Biochemist: The target is a DUF1659 domain-containing protein from Clostridia: MAVTESSKVSVLRLKFAVGETSGGDIKYKRKDIKNVKADATKEDVYAVGKALSDLLETKADVIAKVDEADLEKSM

The starting antibody Fv, numbered sequentially along each chain, is: VH: EVKLVESGGGLVKPGGSLKLSCAASGFTISSSIISWVRQTPEKRLEWVATIFPKGGPIYSLDSVKGRFTFFRDNARNTLYLQMSSLRSEDTAMYFCSRTRRGSPKSYWGQGTLVTVSS VL: DVLMTQTPLSLPVGLGDQASISCRSSQSVADWDGTNFLEWYLQKPGQSPKLLIYKASNRASGVPDRFSGSGSGTDFTLKISRVEAEDLGVYYCFQDLHQTSTFGGGTKLEIK

Folding the sequences together gives this model.
């Protein structure tokens, strides 16, 4: 029995501090930029994220690459 | 109790260097958003930089880019501001602040004075 | 950079009077959802600035209800309904939407 990945999706995620939760944690908003190649390097994704933060003219708290895939059993 | 204490200010000649400290108690500085704000002798407030946690982005005035660098010492719960190539217009009281954009709370230290004079 | 223009520069008042301070920004300080990231600070002599108002109209923790903020986009107002001696000092508006955050030039609230 083997498990394979399918439906792989990668996004560039920008998170913006916009407040405080009732528990005192940072409240975030996010913007996801779709169509990031799954094999893009973390250095390239970060550089694009920083450039996009500059173009949005507001501070991004976090620049992240988020990878998702479905896990399926092989036949 | 949340506290911030700045230190390391002093008199320095133009072109010189100085290292400021922002020591935190009552919260973990490594997971906090910290800003530096300076107040000129004319009492103008000027935001200098915002440093996001965990190696996140740093935003700063263009006039200080390349001259001011920031680093955290988690063991001492302290954020440092390394200043170099100092100019007379950098003369100010330097505050560090724990800030969260849109938060009902803002915490500031007492400030540390930097004087750049020949 | 976003220029923040405060008026007046000096505001003499009698105790118990209403005070009103204006802040205008050269660009909108509202984000894409319409939230205004405009703050008001009070700095008393010899002290660090203290947050009074965040998001243009919300009072910070522990701030008396005689302080109120209003406005949106580029035009903002701080009102003090009945000035007390503890309210004297310099008031600053501050925008924290843009990548370079900016303070206004300050308004000194002082006894007439």
């Amino acid at each position: 029995m083997a498990v394979t990945e399918s439906s792989k999706v990668s996004v560039l995620r920008l998170k913006f501090a916009v407040g405080e939760t009732s528990g005192g944690d940072i409240k975030y908003k996010r913007k996801d930029i779709k169509n990031v190649k799954a094999d893009a390097t973390k250095e390239d994704v970060y550089a694009v994220g920083k450039a996009l933060s500059d173009l949005l003219e507001t501070k991004a708290d976090v620049i992240a690459k988020v990878d998702e895939a479905d896990l399926e059993k092989s036949m | 109790e949340v506290k911030l204490v700045e230190s390391g200010g002093g008199l320095v000649k133009p072109g010189g260097s100085l290292k400021l400290s922002c020591a935190a108690s009552g919260f973990t500085i490594s997971s906090s958003i910290i800003s530096w704000v300076r107040q000129t002798p004319e009492k103008r407030l000027e935001w200098v930089a915002t440093i996001f946690p965990k190696g996140g982005p740093i935003y700063s005035l263009d006039s200080v880019k390349g001259r001011f660098t920031f680093f955290r010492d988690n063991a001492r719960n302290t954020l440092y501001l390394q200043m170099s190539s100092l100019r007379s217009e950098d003369t100010a009281m330097y505050f560090c602040s724990r800030t969260r954009r849109g938060s009902p709370k803002s915490y500031w230290g007492q400030g540390t004075l930097v004087t750049v004079s020949s | 950079d976003v220029l923040m223009t405060q008026t007046p520069l000096s505001l003499p008042v009698g105790l118990g009077d209403q005070a009103s301070i204006s802040c205008r920004s050269s660009q909108s300080v509202a984000d894409w959802d319409g939230t205004n990231f405009l703050e008001w600070y009070l700095q008393k002599p010899g002290q660090s600035p203290k947050l009074l108002i965040y998001k243009a109209s919300n009072r910070a923790s522990g701030v008396p209800d005689r302080f109120s903020g209003s406005g949106s986009g580029t035009d903002f107002t701080l009102k003090i309904s009945r000035v007390e001696a503890e309210d004297l000092g310099v008031y600053y508006c501050f925008q924290d939407l843009h990548q370079t955050s900016t303070f206004g030039g300050g308004t000194k609230l002082e006894i007439k």

Structural biologist: All structures and outcomes here are computed predictions, not assay measurements.

Biochemist: With heavy R100I, would you expect a stronger or weaker binder?

Structural biologist: Stronger, by prediction. In CDR-H3, arginine forms a salt bridge with target E20, hydrogen-bonds to the G24 backbone and rests against I26. Isoleucine gives up those polar bonds and packs against E20 and I26, while light K55 gains a hydrogen bond to the target's V18 backbone. A compact hydrophobic side chain seems to suit this spot. This variant becomes the incumbent.

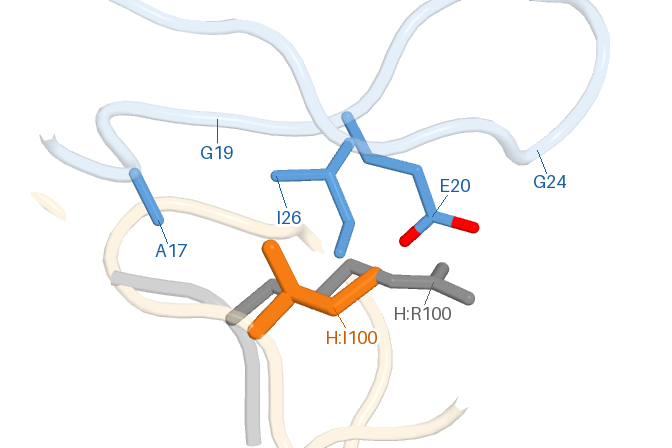
Heavy R100I near target E20, G24 and I26, with the old side chain gray, the new one orange and target residues blue. These views use one predicted model apiece and draw its polar contacts as dashes; only those that persist from model to model count as bonds in the text.

Biochemist: How do you rate heavy R101Y and G102V with light D33E for affinity?

Structural biologist: Strongly negative, most likely. In the incumbent, heavy R101 hydrogen-bonds to target T58 and the A17 and G19 backbones, heavy G102 grazes V18 through E20, and light D33 pairs with K29. The variant has no reliable docking arrangement, so I cannot describe new contacts or blame one edit.

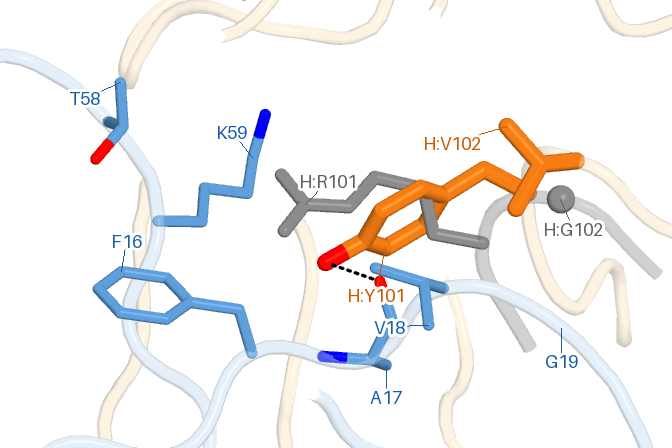
Heavy R101Y and G102V near target A17, V18, G19 and T58.

Biochemist: Do heavy R101L and light T35R damage the interface?

Structural biologist: Yes, predicted binding suffers badly, and the pose is uncertain. Light T35, in CDR-L1, has no stable contact to lose. Leucine cannot make the side-chain hydrogen bonds of heavy R101, which makes that edit the likelier cause.

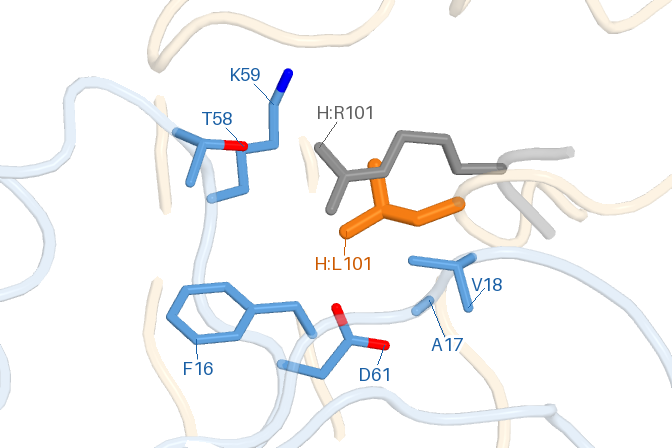
Heavy R101L, laid onto the incumbent's pose, near target A17, T58 and D61.

Biochemist: Does heavy R101L with heavy K105H help or hurt?

Structural biologist: It hurts greatly in the prediction, again leaving no trustworthy pose. Heavy K105 only brushes target E20, so suspicion falls on the recurring loss of arginine.

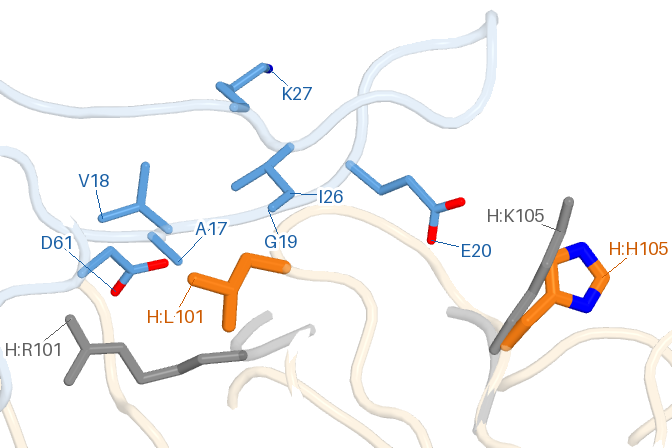
Heavy R101L and K105H, laid onto the incumbent's pose, near target A17, G19 and E20.

Biochemist: What happens to binding with heavy R101E alone?

Structural biologist: It is predicted to plummet, with no convincing placement on the target. So changing this position alone is enough. Glutamate, like leucine and tyrosine, presumably cannot replace arginine's long reach and hydrogen-bond-donating tip.

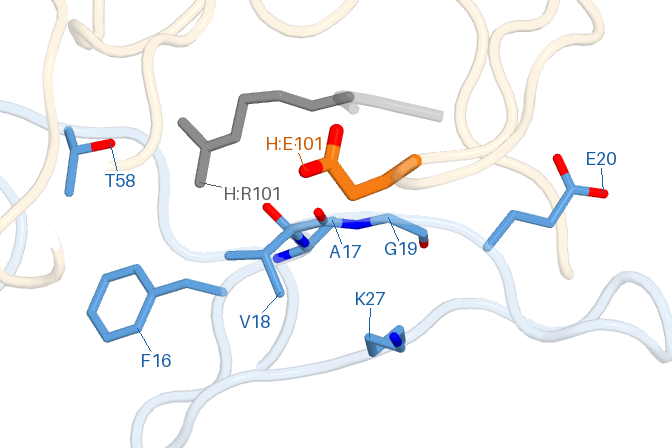
Heavy R101E, laid onto the incumbent's pose, near target A17, G19 and T58.

Biochemist: Should heavy I100Y and R101V with light S101E go into affinity maturation?

Structural biologist: No; they severely undermine predicted binding, and the pose is unresolved. They alter the packing against target E20 and I26, remove the arginine, and replace the CDR-L3 serine that hydrogen-bonds to target K59. Losing heavy R101 could suffice, so we learn little about the others.

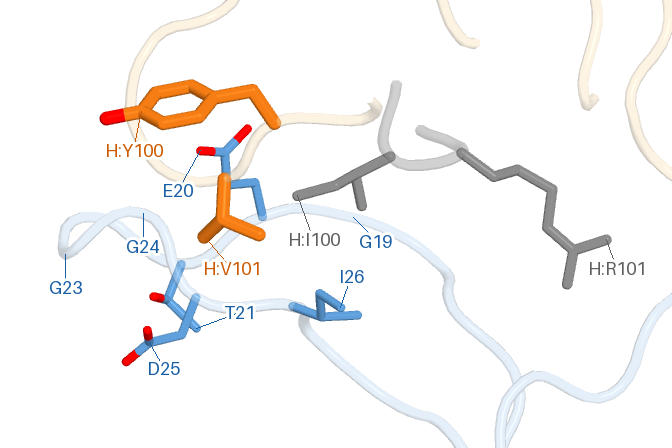
Heavy I100Y and R101V, laid onto the incumbent's pose, near target G19, E20 and I26.

Biochemist: Would heavy T50D make a stronger or weaker binder?

Structural biologist: Weaker, as modelled. This CDR-H2 threonine packs against target K59, and aspartate forms a salt bridge with it instead. But heavy W47 and F52 lose their packing on that lysine, and heavy R101 trades target T58 for a salt bridge with D61. I infer that the snug fit around K59 is worth more than added charge pairs.

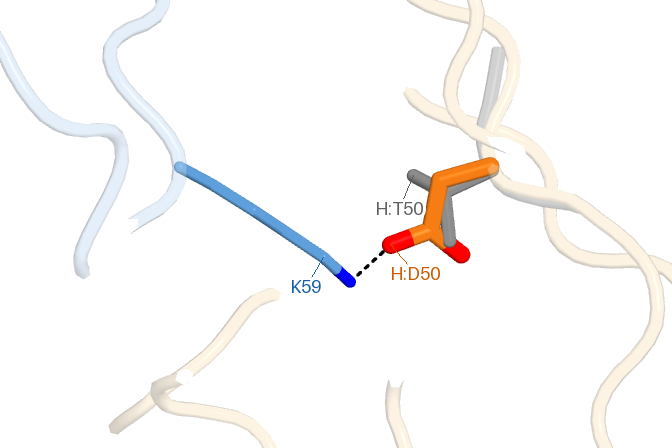
Heavy T50D beside target K59, with the old binder laid onto the new pose.

Biochemist: How do you rate light D33E, H98Y and Q99R together?

Structural biologist: Strongly positive for predicted affinity. Light E33 keeps the salt bridge to target K29, which light T35 now also hydrogen-bonds. In CDR-L3, Y98 packs against target E57, replacing histidine's hydrogen bond to that backbone. R99 gives up glutamine's bonds to the S53 and D54 side chains, but bonds to the S53, L56 and E57 backbones and lies along D54, E57 and T58. Arginine plausibly suits this acidic stretch, though no edit is isolated. All three enter the incumbent.

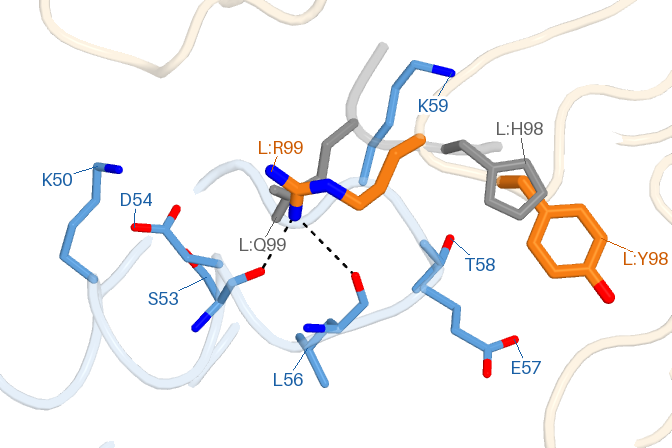
Light H98Y and Q99R near target S53, D54, L56, E57 and T58.

Biochemist: Does light T100S damage the interface?

Structural biologist: No, predicted binding holds about level. This CDR-L3 threonine has no persistent contact, and serine just skims target K59, so the methyl group seems dispensable. The incumbent stays.

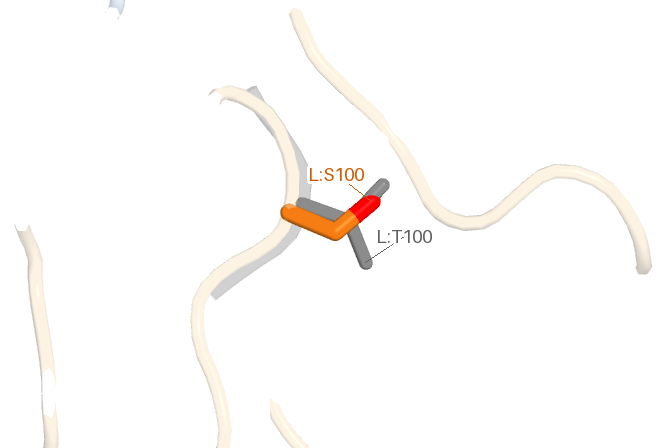
Light T100S, with no target residue close enough to draw.

Biochemist: Does heavy P53S help or hurt?

Structural biologist: It hurts predicted binding a great deal. This CDR-H2 proline grazes target I26, whereas serine grazes D61. Heavy R98 loses its bond to the target's G24 backbone, heavy R101 loses T58, and light W32 leaves K31, although light R99 gains a salt bridge with D54. The slight contacts at the edited position don't explain so large a drop.

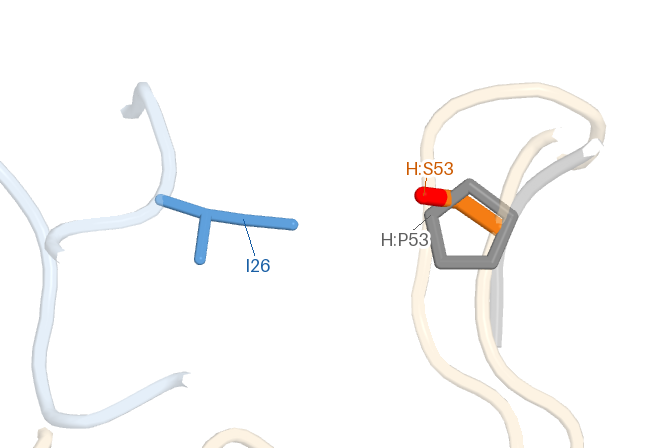
Heavy P53S near target I26.

Biochemist: What happens with heavy F52R?

Structural biologist: Binding is expected to go down. Phenylalanine packs against target K59 and D61. Arginine forms a salt bridge with D61 but leaves K59, as do heavy W47 and T50, and heavy R101 loses its bond to T58. As with heavy T50D, new salt bridges apparently fail to repay the lost packing.

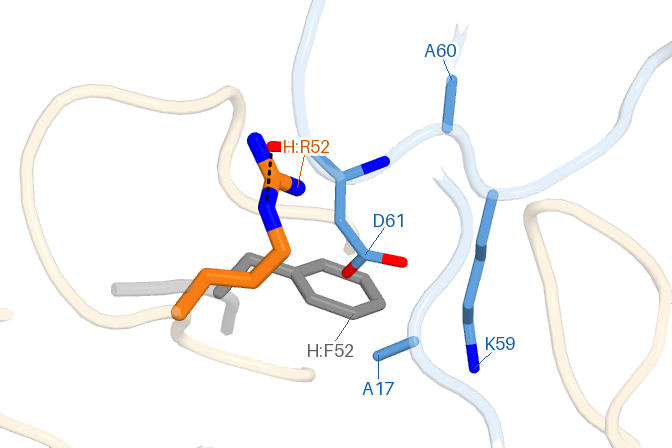
Heavy F52R near target K59, A60 and D61.

Biochemist: Should heavy P57M with light D31Q go into affinity maturation?

Structural biologist: Optional; predicted binding hardly changes, and the incumbent stays. In CDR-H2, proline rests on target D61, while the longer methionine reaches K50 and I63. In CDR-L1, glutamine loses aspartate's salt bridge to target K29. A gain and a loss may cancel, or both may be minor.

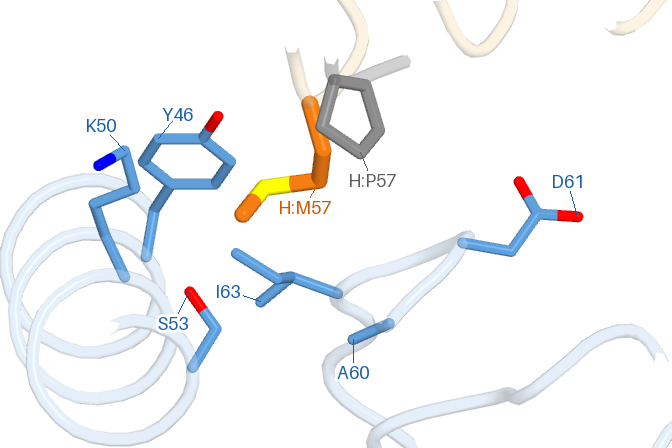
Heavy P57M near target K50, D61 and I63.

Biochemist: Is the binder stronger or weaker with heavy Y59N and light D31E and S101N?

Structural biologist: Much weaker, by prediction. Heavy Y59 packs against target K59 and hydrogen-bonds to the A60 backbone, and light S101 hydrogen-bonds to K59. Neither asparagine keeps a stable contact, and heavy W47, T50 and F52 also let go of K59. Light E31 retains the K29 salt bridge, so I suspect the dismantled lysine site, without singling out an edit.

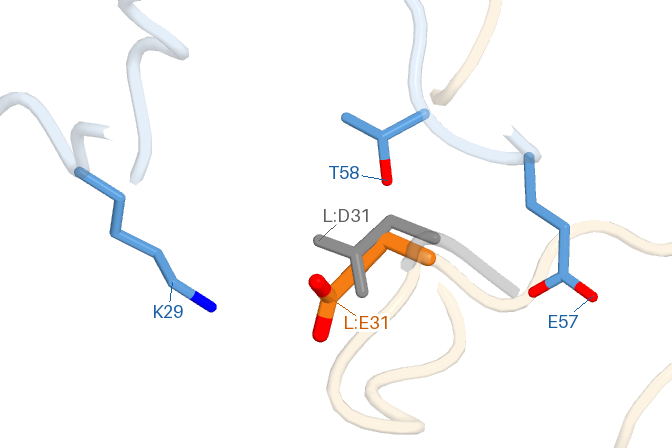
Light D31E near target K29 and T58, with the old binder laid onto the new pose.

Biochemist: How do you rate heavy S31R with heavy G56S?

Structural biologist: Null for affinity, most likely. In CDR-H1, serine skims target I26, and arginine skims D25 and I26. Position 56 stays at the fringe of target D61. Neither edit builds a firm contact, and neither is kept.

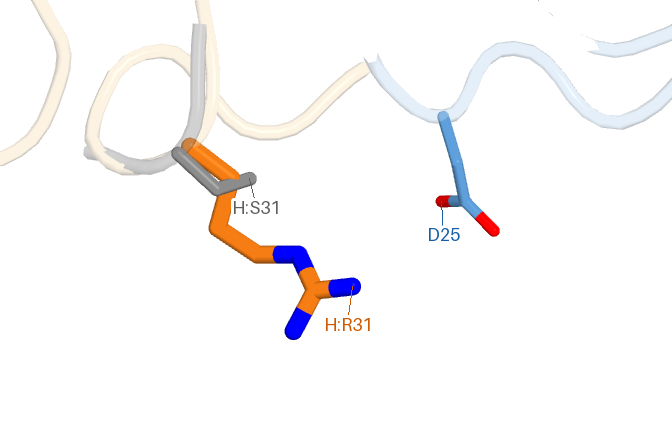
Heavy S31R near target D25.

Biochemist: Do heavy P53L and P57M damage the interface?

Structural biologist: No, they benefit predicted binding and join the incumbent. Leucine loses proline's faint touch on target I26 and makes no steady contact, while methionine again reaches K50 and I63. Heavy G55 gains a backbone hydrogen bond to target Y46, and light K55 regains the V18 backbone. The loop may settle better against the target's helix, but neither edit appears alone, so the credit goes to the pair.

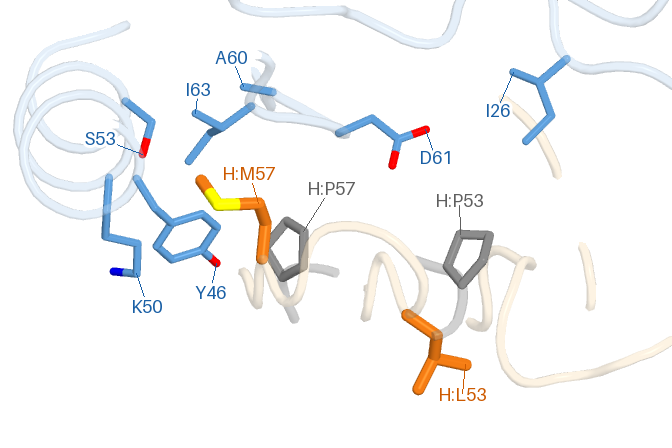
Heavy P53L and P57M near target I26, Y46, K50 and I63.

Biochemist: Does heavy G102A with light T100S help or hurt?

Structural biologist: It hurts, as computed. Both positions keep their marginal contacts, alanine with target V18 and G19, serine with K59. However, heavy R98 loses a salt bridge to target E20, and light K55 loses V18. Light T100S alone is neutral in an earlier incumbent, so alanine is the likelier cause, perhaps because CDR-H3 needs glycine's smallness or flexibility here.

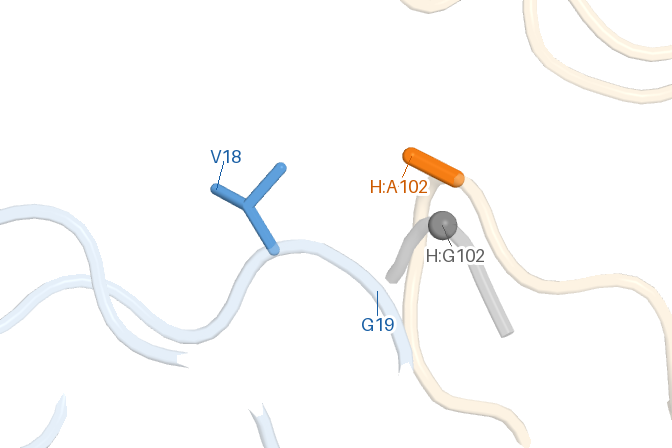
Heavy G102A near target V18 and G19.

Biochemist: Which design is best overall?

Structural biologist: The incumbent, carrying heavy P53L, P57M and R100I with light D33E, H98Y and Q99R. It is predicted to bind far better than the start, with a confidently modelled interface: VH: EVKLVESGGGLVKPGGSLKLSCAASGFTISSSIISWVRQTPEKRLEWVATIFLKGGMIYSLDSVKGRFTFFRDNARNTLYLQMSSLRSEDTAMYFCSRTIRGSPKSYWGQGTLVTVSS VL: DVLMTQTPLSLPVGLGDQASISCRSSQSVADWEGTNFLEWYLQKPGQSPKLLIYKASNRASGVPDRFSGSGSGTDFTLKISRVEAEDLGVYYCFQDLYRTSTFGGGTKLEIK

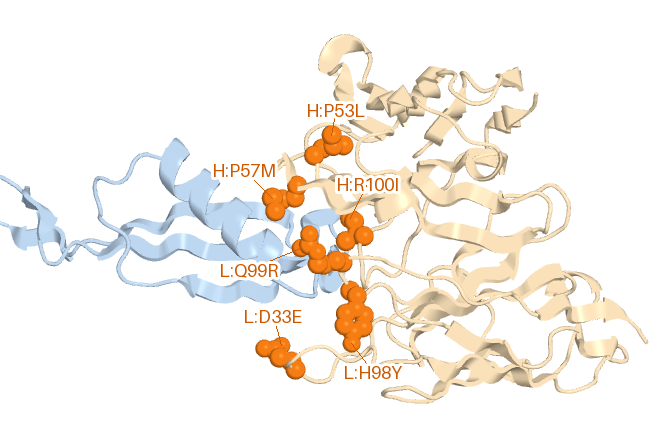
The final complex, with the target pale blue, the binder pale orange and changed side chains as orange spheres.

Biochemist: What does this target want from a binder?

Structural biologist: The predictions favor arginine at heavy 101, bonding to the target's A17–G19 strand and T58, flanked by hydrophobic heavy I100 against I26 and, probably, glycine at heavy 102. They favor enclosing target K59 with the uncharged heavy W47, T50, F52 and Y59, with light D96 and S101 as polar partners.

They also favor acidic CDR-L1 side chains beside target K29, with light W32 packing against F16, K29 and K31. As sets, they favor light E33 with Y98 and R99, the latter two along the target's S53–K59 stretch, and heavy L53 with M57, which reaches K50 and I63. They argue against replacing heavy R101, putting serine at heavy 53, or trading the packing around target K59 for extra salt bridges.